The target is a peptidylprolyl isomerase from Dikarya.

Target sequence: MAGRLVQVARSSLRSTTTPLSYRSFIRTFTSSSPRMGVEVKNIADGDGKNFPKKGGTVTMHYVGTLANGTKFDSSRDRGKPFVTEIGIGRVIKGWDEGVPQLSLGQKAILVCSADYAYGPRGVPGAIPPNATLNFEVELLKIN

Starting minibinder sequence: MKFSRLSPEERRRFEKLAEEFEEVVEEYEDDRLAMILGIFVTAFVDRGREFEETIEAIERELERFLEERQ

Predicted structure:
């Protein structure tokens, strides 16, 4: 299976003489980042069994940083975990899609594109326009 | 969260604003205001943003949130 994508692309180009398959492949390949608007980078495994469900309550710590490393928020500095219902639009989209991918106890960085965070407006005075945000999250409790 | 540098009057103003945020969060079932409040608290405490500027920015975000729901 190694090299299958290259062989399939060559075969498609020769057999069909149409570039559509090749263009679709190239477009997908060149636009792979950021995927889906949130990327999950594991730091420490959770239990691998218990994942948040849509509308379920999660308790988590988070530290948010800008792309340049500047901290813009931290539940750890406040000494109080954040509690919300996940997957139903109560928080930014990067959390709604990223946090359900974590199992209980997992630590990860959620890399959220601007569209999945605060968008072209940002949060004036605190988050610049079109900012990609990094959230180091720890899933402490489900329900 | 360290609010030790606030005067008693400034603390009362912040507490009233936070209470208003909580009421709006409950009414609209939207925790994004709570996230925004945390962002501005960090700007005030960690980055040295002035109290009055912070309060005005928080109020502006609340107004924008409410206007978007009309």
């Amino acid at each position: 299976m190694a090299g299958r994508l290259v062989q399939v692309a060559r075969s498609s180009l020769r057999s069909t003489t149409t570039p559509l398959s090749y263009r679709s492949f190239i477009r997908t390949f060149t636009s792979s980042s950021p995927r889906m608007g949130v990327e999950v980078k594991n730091i420490a495994d959770g239990d691998g069994k218990n994942f948040p469900k849509k509308g379920g309550t999660v308790t988590m710590h988070y530290v948010g940083t800008l792309a340049n490393g500047t901290k813009f928020d931290s539940s750890r500095d406040r000494g109080k975990p954040f509690v919300t219902e996940i997957g139903i639009g109560r928080v930014i989209k990067g959390w709604d899609e990223g946090v359900p991918q974590l199992s209980l106890g997992q630590k990860a960085i959620l890399v959220c594109s601007a569209d999945y965070a605060y968008g072209p407006r940002g949060v004036p005075g605190a988050i610049p326009p079109n900012a990609t945000l990094n959230f180091e999250v720890e899933l402490l409790k489900i329900n | 969260m360290k609010f030790s540098r606030l005067s008693p009057e400034e603390r009362r103003r912040f507490e009233k604003l936070a209470e208003e945020f909580e009421e709006v969060v409950e009414e609209y079932e939207d925790d994004r205001l709570a996230m925004i409040l945390g962002i501005f608290v960090t700007a005030f405490v960690d980055r040295g943003r002035e109290f009055e500027e912070t309060i005005e920015a928080i109020e502006r975000e609340l107004e924008r949130f409410l206007e978007e729901r009309q």

All structures and binding effects described here are computed predictions, and none has been measured.

The first trial makes the changes G38S and F40Y in helix 2 of the binder and is expected to leave affinity about the same. Where glycine only grazes the target, serine forms a hydrogen bond to its D73. Tyrosine keeps phenylalanine's contacts with target V123 and A126 and adds a hydrogen bond to the P124 backbone. The pose shifts, however, and losses elsewhere, including binder A34 against target F82, may offset these gains. The starting design remains the incumbent, the best design so far.

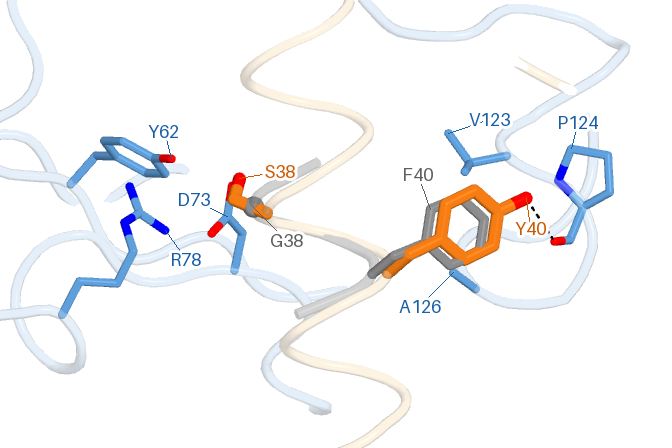
G38S and F40Y are shown with old side chains in gray, new ones in orange, and target residues, including D73, R78, V123 and P124, in blue. Throughout, dashed lines are the polar contacts of just the one model drawn; the text goes by what most predictions agree on, which may be fewer bonds.

Trial 2 combines F40M with the loop change R49T, and a large reduction in affinity is expected. Methionine touches target V123 but not A126, while threonine gives up arginine's hydrogen bond to the backbone of target G125. A flexible chain may cover this target loop less well than an aromatic ring, although the effects of the two changes cannot be separated.

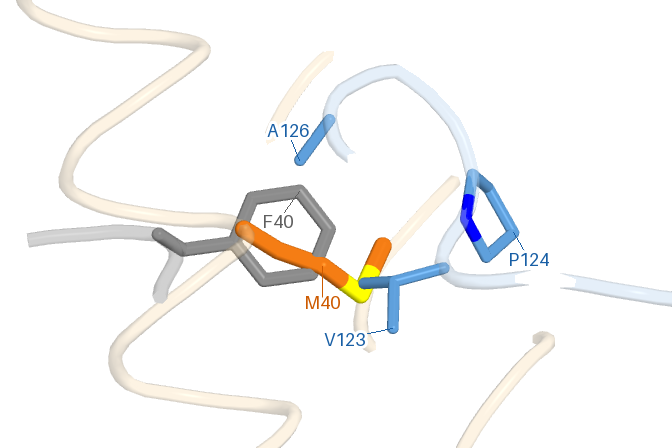
F40M is shown beside target V123, P124 and A126.

Trial 3 introduces E29N and D31E around the start of helix 2 and is expected to reduce affinity sharply. Both new residues contact target R90, and E31 adds a salt bridge to target R4, but the hydrogen bond from D31 to target T84 disappears. The shorter aspartate may be better sized to engage T84 and R90 together.

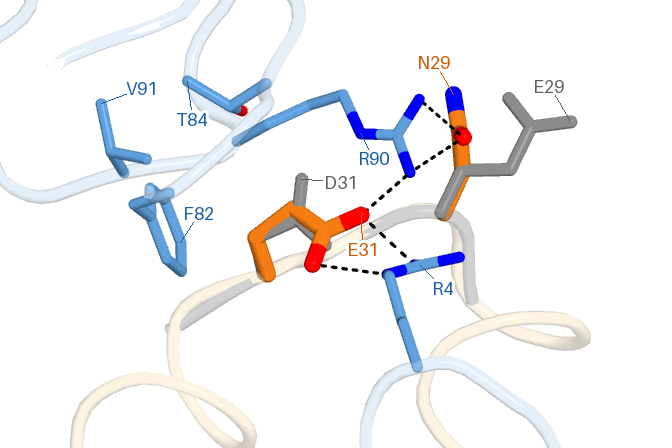
E29N and D31E are shown near target R4, T84 and R90, with the old binder laid onto the new pose.

In trial 4, F40Y together with R49L is expected to enhance affinity. The tyrosine again lies against target V123, P124 and A126 and bonds to the P124 backbone, whereas leucine loses the link to G125. The pose shifts, bringing binder E22 and L37 against target G3 and L5. Since F40Y brings no net gain in trial 1, the benefit may depend on R49L or on the pairing, and the G125 bond appears dispensable. Both changes pass into the new incumbent.

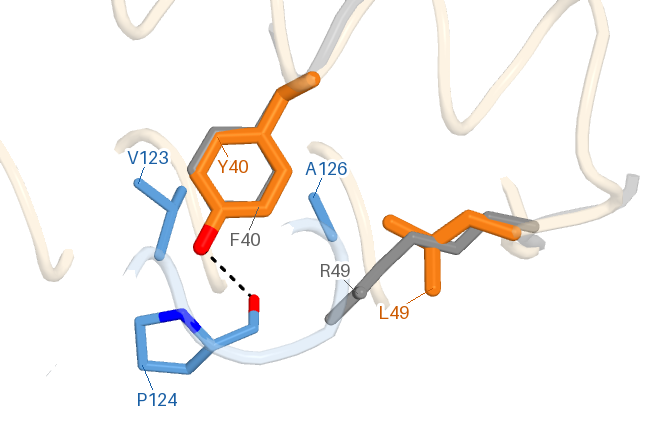
F40Y and R49L are shown with target V123, P124 and A126, with the old binder laid onto the new pose.

Trial 5, with E29G in the loop and R32S in helix 2, is expected to reduce affinity. Both positions keep their backbone hydrogen bonds to target R90, which need no particular side chain. Serine lacks arginine's bond to the backbone of target G89, however, and binder M35 loses touch with target I92. These losses, or a looser loop with glycine, could explain the decline.

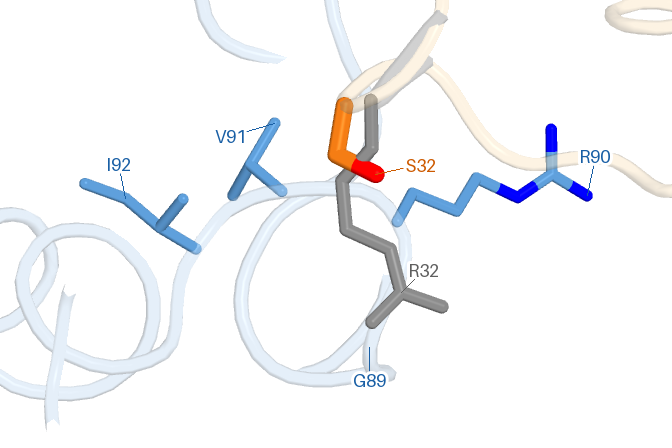
R32S is shown beside target G89, R90, V91 and I92.

Trial 6 pairs F3L, near the binder's amino terminus, with R47N in helix 2, and little change in affinity is expected. Leucine loses phenylalanine's contacts with target S12 and L13. Asparagine exchanges arginine's interactions with target T70 and A126 for a hydrogen bond to the K71 backbone. The lost contacts may be minor, or the new bond may compensate. The incumbent stands.

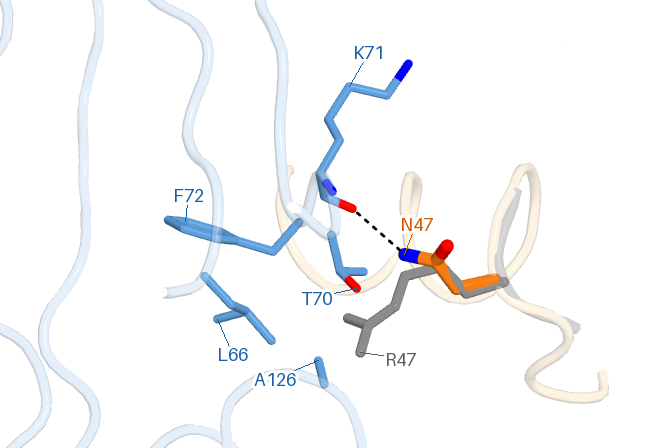
R47N is shown with target T70, K71 and A126.

The changes in trial 7, F3W and M35W, are expected to reduce affinity greatly. Binder M35, in helix 2, sits among the hydrophobic target residues F82, V91, I92 and W95. Tryptophan keeps these neighbours and also reaches F135, but the pose shifts. Binder W3 loses the same contacts that L3 loses with no net penalty in trial 6, so excess bulk at position 35 is the likelier cause.

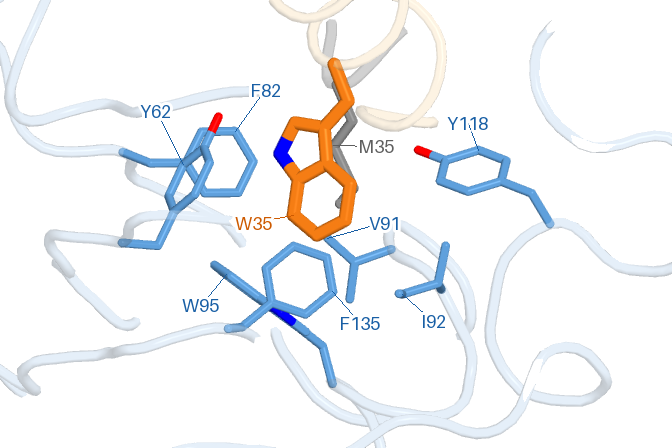
M35W is shown among target F82, V91, I92, W95 and F135.

Trial 8 places A34G and F44R in helix 2, leaving expected affinity essentially unchanged. Removing the alanine methyl group ends its contact with target F82, and position 44 has no stable target partner before or after. The A34 contact therefore seems to contribute little. Neither change is kept.

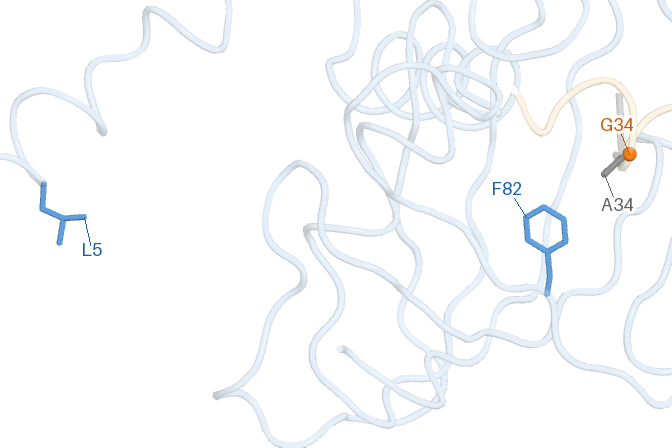
A34G is shown near target L5 and F82.

With E29W and T42K, trial 9 is expected to reduce affinity substantially. Tryptophan rests against target R90, but the backbone hydrogen bond from position 29 is lost. In helix 2, lysine keeps threonine's contacts with target F72 and D73 and gains a salt bridge to D77, while bringing its positive charge close to target K71. That repulsion or the lost bond may outweigh the new ion pair.

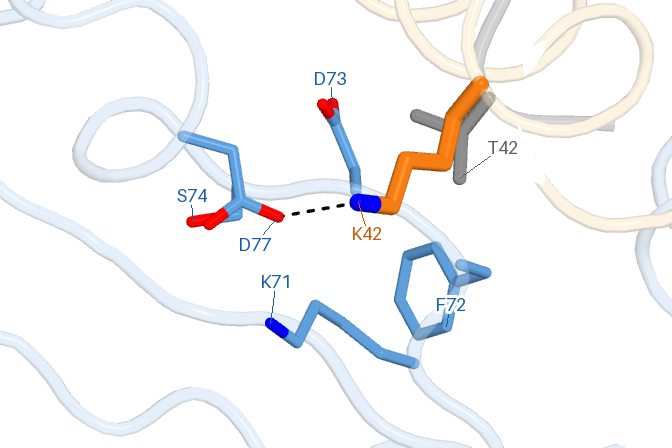
T42K is shown with target K71, F72, D73 and D77.

Trial 10 makes E19M in helix 1 and E61F in helix 3, and reduced affinity is expected. Position 19 touches target V6 with either side chain. Phenylalanine at 61 forfeits a salt bridge to target R121 and finds no lasting contact in its place. This is the more plausible cost, even though binder E68 now pairs with R121.

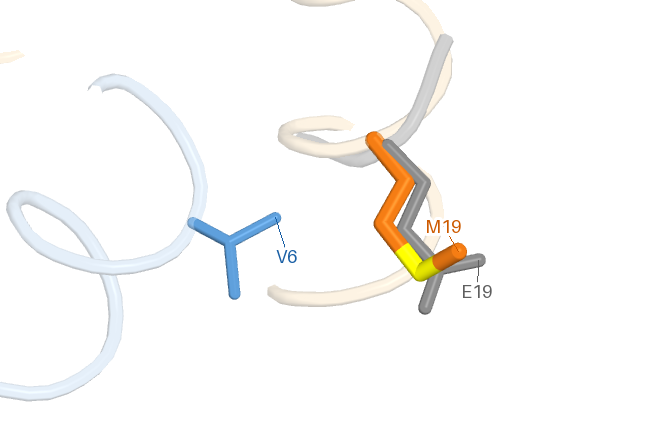
E19M is shown beside target V6.

Trial 11 brings M35F and G38H into helix 2 and is expected to reduce affinity severely. The variant cannot be placed reliably on the target, so its contacts offer no explanation. In the incumbent, M35 occupies the hydrophobic pocket and G38 lies just within reach of target F72, D73 and R78, which suggests that rigid rings at both positions could keep the helix from seating.

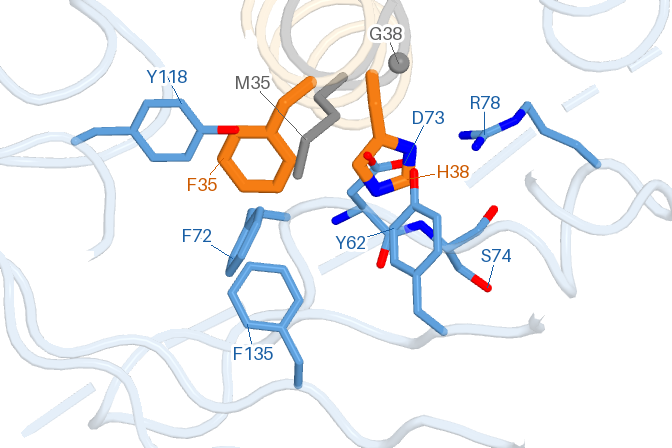
M35F and G38H are shown near target Y62, F72, D73 and R78, with the variant laid onto the incumbent's pose.

For trial 12, E22L in helix 1 and I39L in helix 2, the expectation is a steep reduction in affinity. Binder L22 loses glutamate's contacts with the target's amino terminus, including hydrogen bonds to the backbone of G3 and R4. Binder L39 retains isoleucine's neighbours, target F72, D73, Y118, V123 and I127, in a shifted pose. Either the lost bonds or a poorer fit of leucine's different branching could be responsible.

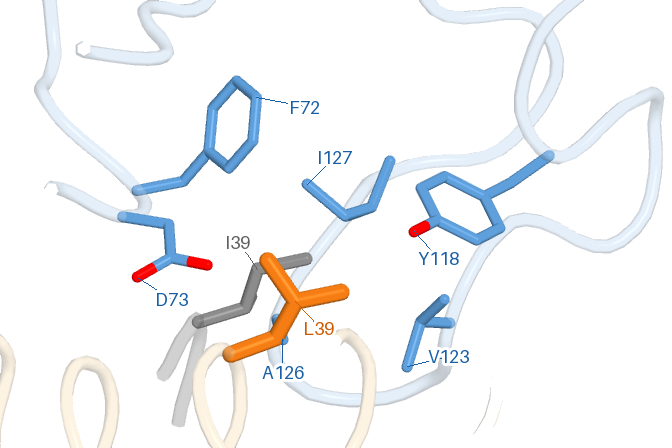
I39L is shown among target F72, D73, Y118, V123 and I127.

Trial 13 combines G38S with I58A in helix 3 and is expected to enhance affinity. The serine now forms hydrogen bonds with both target D73 and R78, whereas in trial 1 it bonds only to D73. A small hydroxyl group seems suited to this polar spot. Position 58 makes no stable target contact, but alanine could alter how the binder's helices fit together, so serine cannot take sole credit. This variant becomes the incumbent.

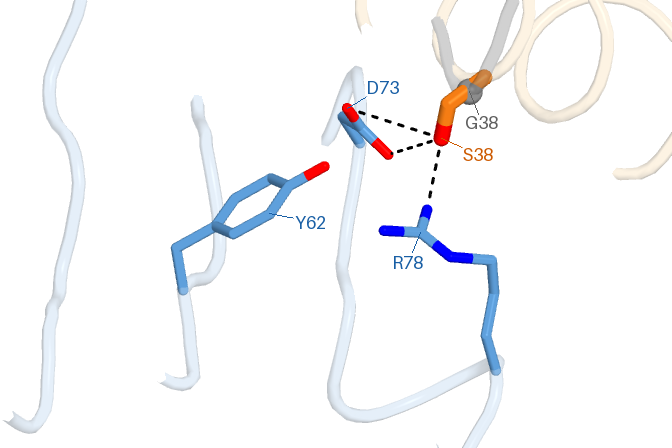
G38S is shown with target Y62, D73 and R78.

In trial 14, V24A in helix 1 and E59R in helix 3 are expected to enhance affinity further. Neither position engages the target steadily before or after, so the contacts do not explain the gain. An effect on the binder's own fold is possible, as alanine favors helices more than valine does. Both changes are carried forward.

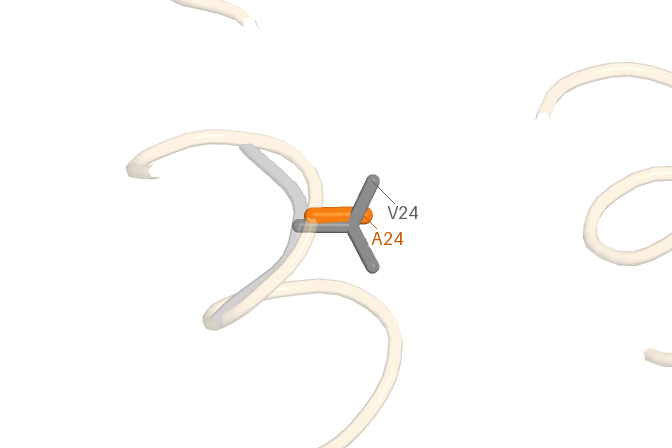
V24A is shown with no target residue close enough to be drawn.

Trial 15 makes D31E and M35Y, which are expected to reduce affinity by a wide margin. As in trial 3, glutamate gains a salt bridge to target R4 and loses the hydrogen bond to T84. Tyrosine keeps methionine's contacts with target F82 and W95 and adds V91, but it brings a rigid ring and a polar hydroxyl to a hydrophobic site, and the pose shifts. Either change could account for the loss.

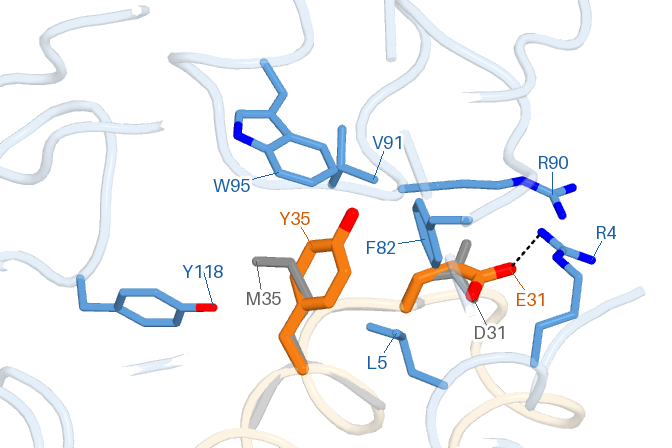
D31E and M35Y are shown near target R4, F82, R90 and W95, with the old binder laid onto the new pose.

Trial 16 joins the loop change D30H to R32F, with an expected reduction in affinity. Binder D30 only brushes target G89 and R90, and histidine has no stable partner. Phenylalanine at 32 meets target Y118 instead of lying along V91 and I92 as arginine does, and binder D31 loses its backbone hydrogen bond to target R90. A weaker hold on this target loop is a reasonable inference.

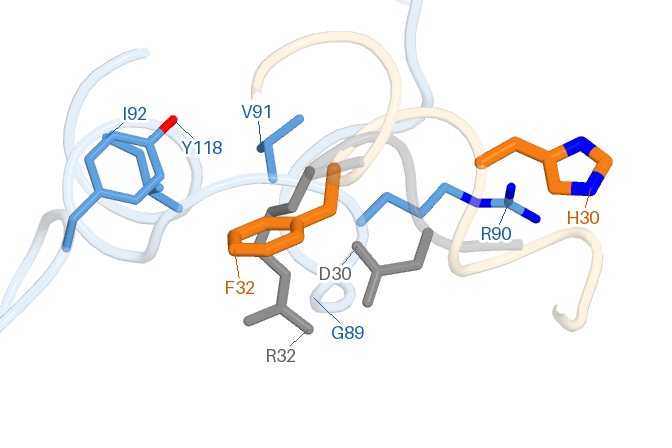
D30H and R32F are shown with target G89, R90, V91, I92 and Y118.

In trial 17, R47Y and the helix 3 change R64D are expected to reduce affinity markedly. Aspartate replaces a close approach of like charges with a salt bridge to target R121, which would ordinarily be favorable. Tyrosine, however, leaves target A126 and bonds to the K71 backbone as the pose shifts. Since R47N makes a similar exchange without net cost in trial 6, the contacts do not readily explain so large a loss.

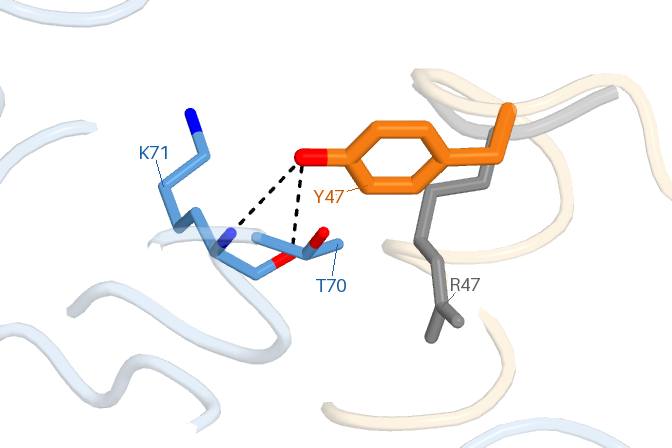
R47Y is shown beside target T70 and K71, with the old binder laid onto the new pose.

Trial 18, comprising R32G and T42V, is expected to reduce affinity. Glycine preserves the backbone hydrogen bond to target R90 but has no side chain to lay against V91 and I92, and it may destabilize the start of helix 2. Valine keeps threonine's contacts with target F72 and D73, though it removes a hydroxyl beside the charged aspartate. Either change may contribute, and neither is kept.

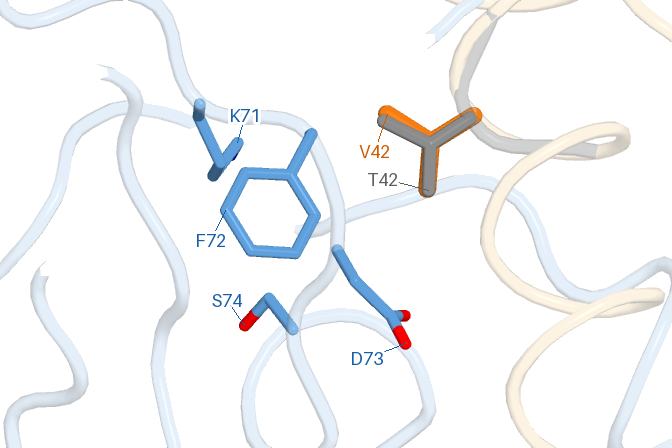
T42V is shown near target K71, F72, D73 and S74, with the old binder laid onto the new pose.

The best design overall is the incumbent from trial 14. Its changes, V24A, G38S, F40Y, R49L, I58A and E59R, are together expected to enhance affinity greatly over the start, and its interface is predicted with confidence.

Final sequence: MKFSRLSPEERRRFEKLAEEFEEAVEEYEDDRLAMILSIYVTAFVDRGLEFEETIEAARRELERFLEERQ

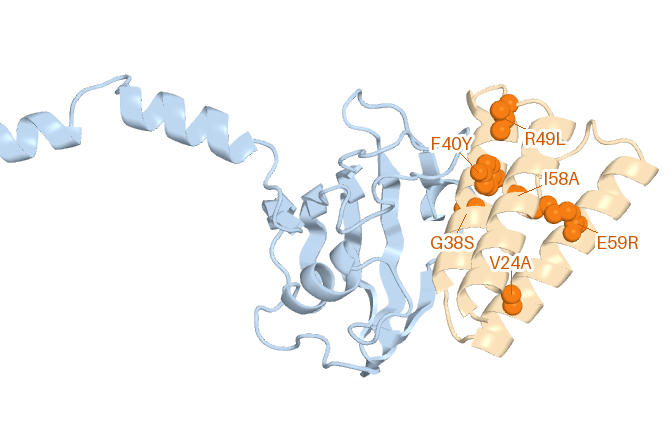
The final complex is shown with the target in pale blue, the binder in pale orange and the side chains that differ from the start as orange spheres.

The predictions favor a binder whose interface is carried by helix 2, although the changes come in pairs and preferences at single positions remain inferences. At the centre, they favor a flexible, hydrophobic methionine at 35 against target F82 and W95, and isoleucine at 39 against target F72, Y118, V123 and I127. Small hydroxyl side chains suit the surface around target D73, with binder S38 bonding to it and to R78, and binder T42 lying alongside. Position 40 favors an aromatic ring, with tyrosine able to bond to the backbone of target P124.

At the start of the helix, the favored residues are a short aspartate at 31, linking target T84 and R90, and a long arginine at 32 along target V91 and I92. In helix 3, glutamate at 61 supplies a partner for target R121. Binder positions 3, 34 and 44 appear more tolerant. The predictions argue against aromatic rings at 35, glutamate at 31, and serine, glycine or phenylalanine at 32. They also caution against choosing a change merely because it adds a salt bridge, since the variants that gain one at 31, 42 or 64 are all expected to bind much more weakly.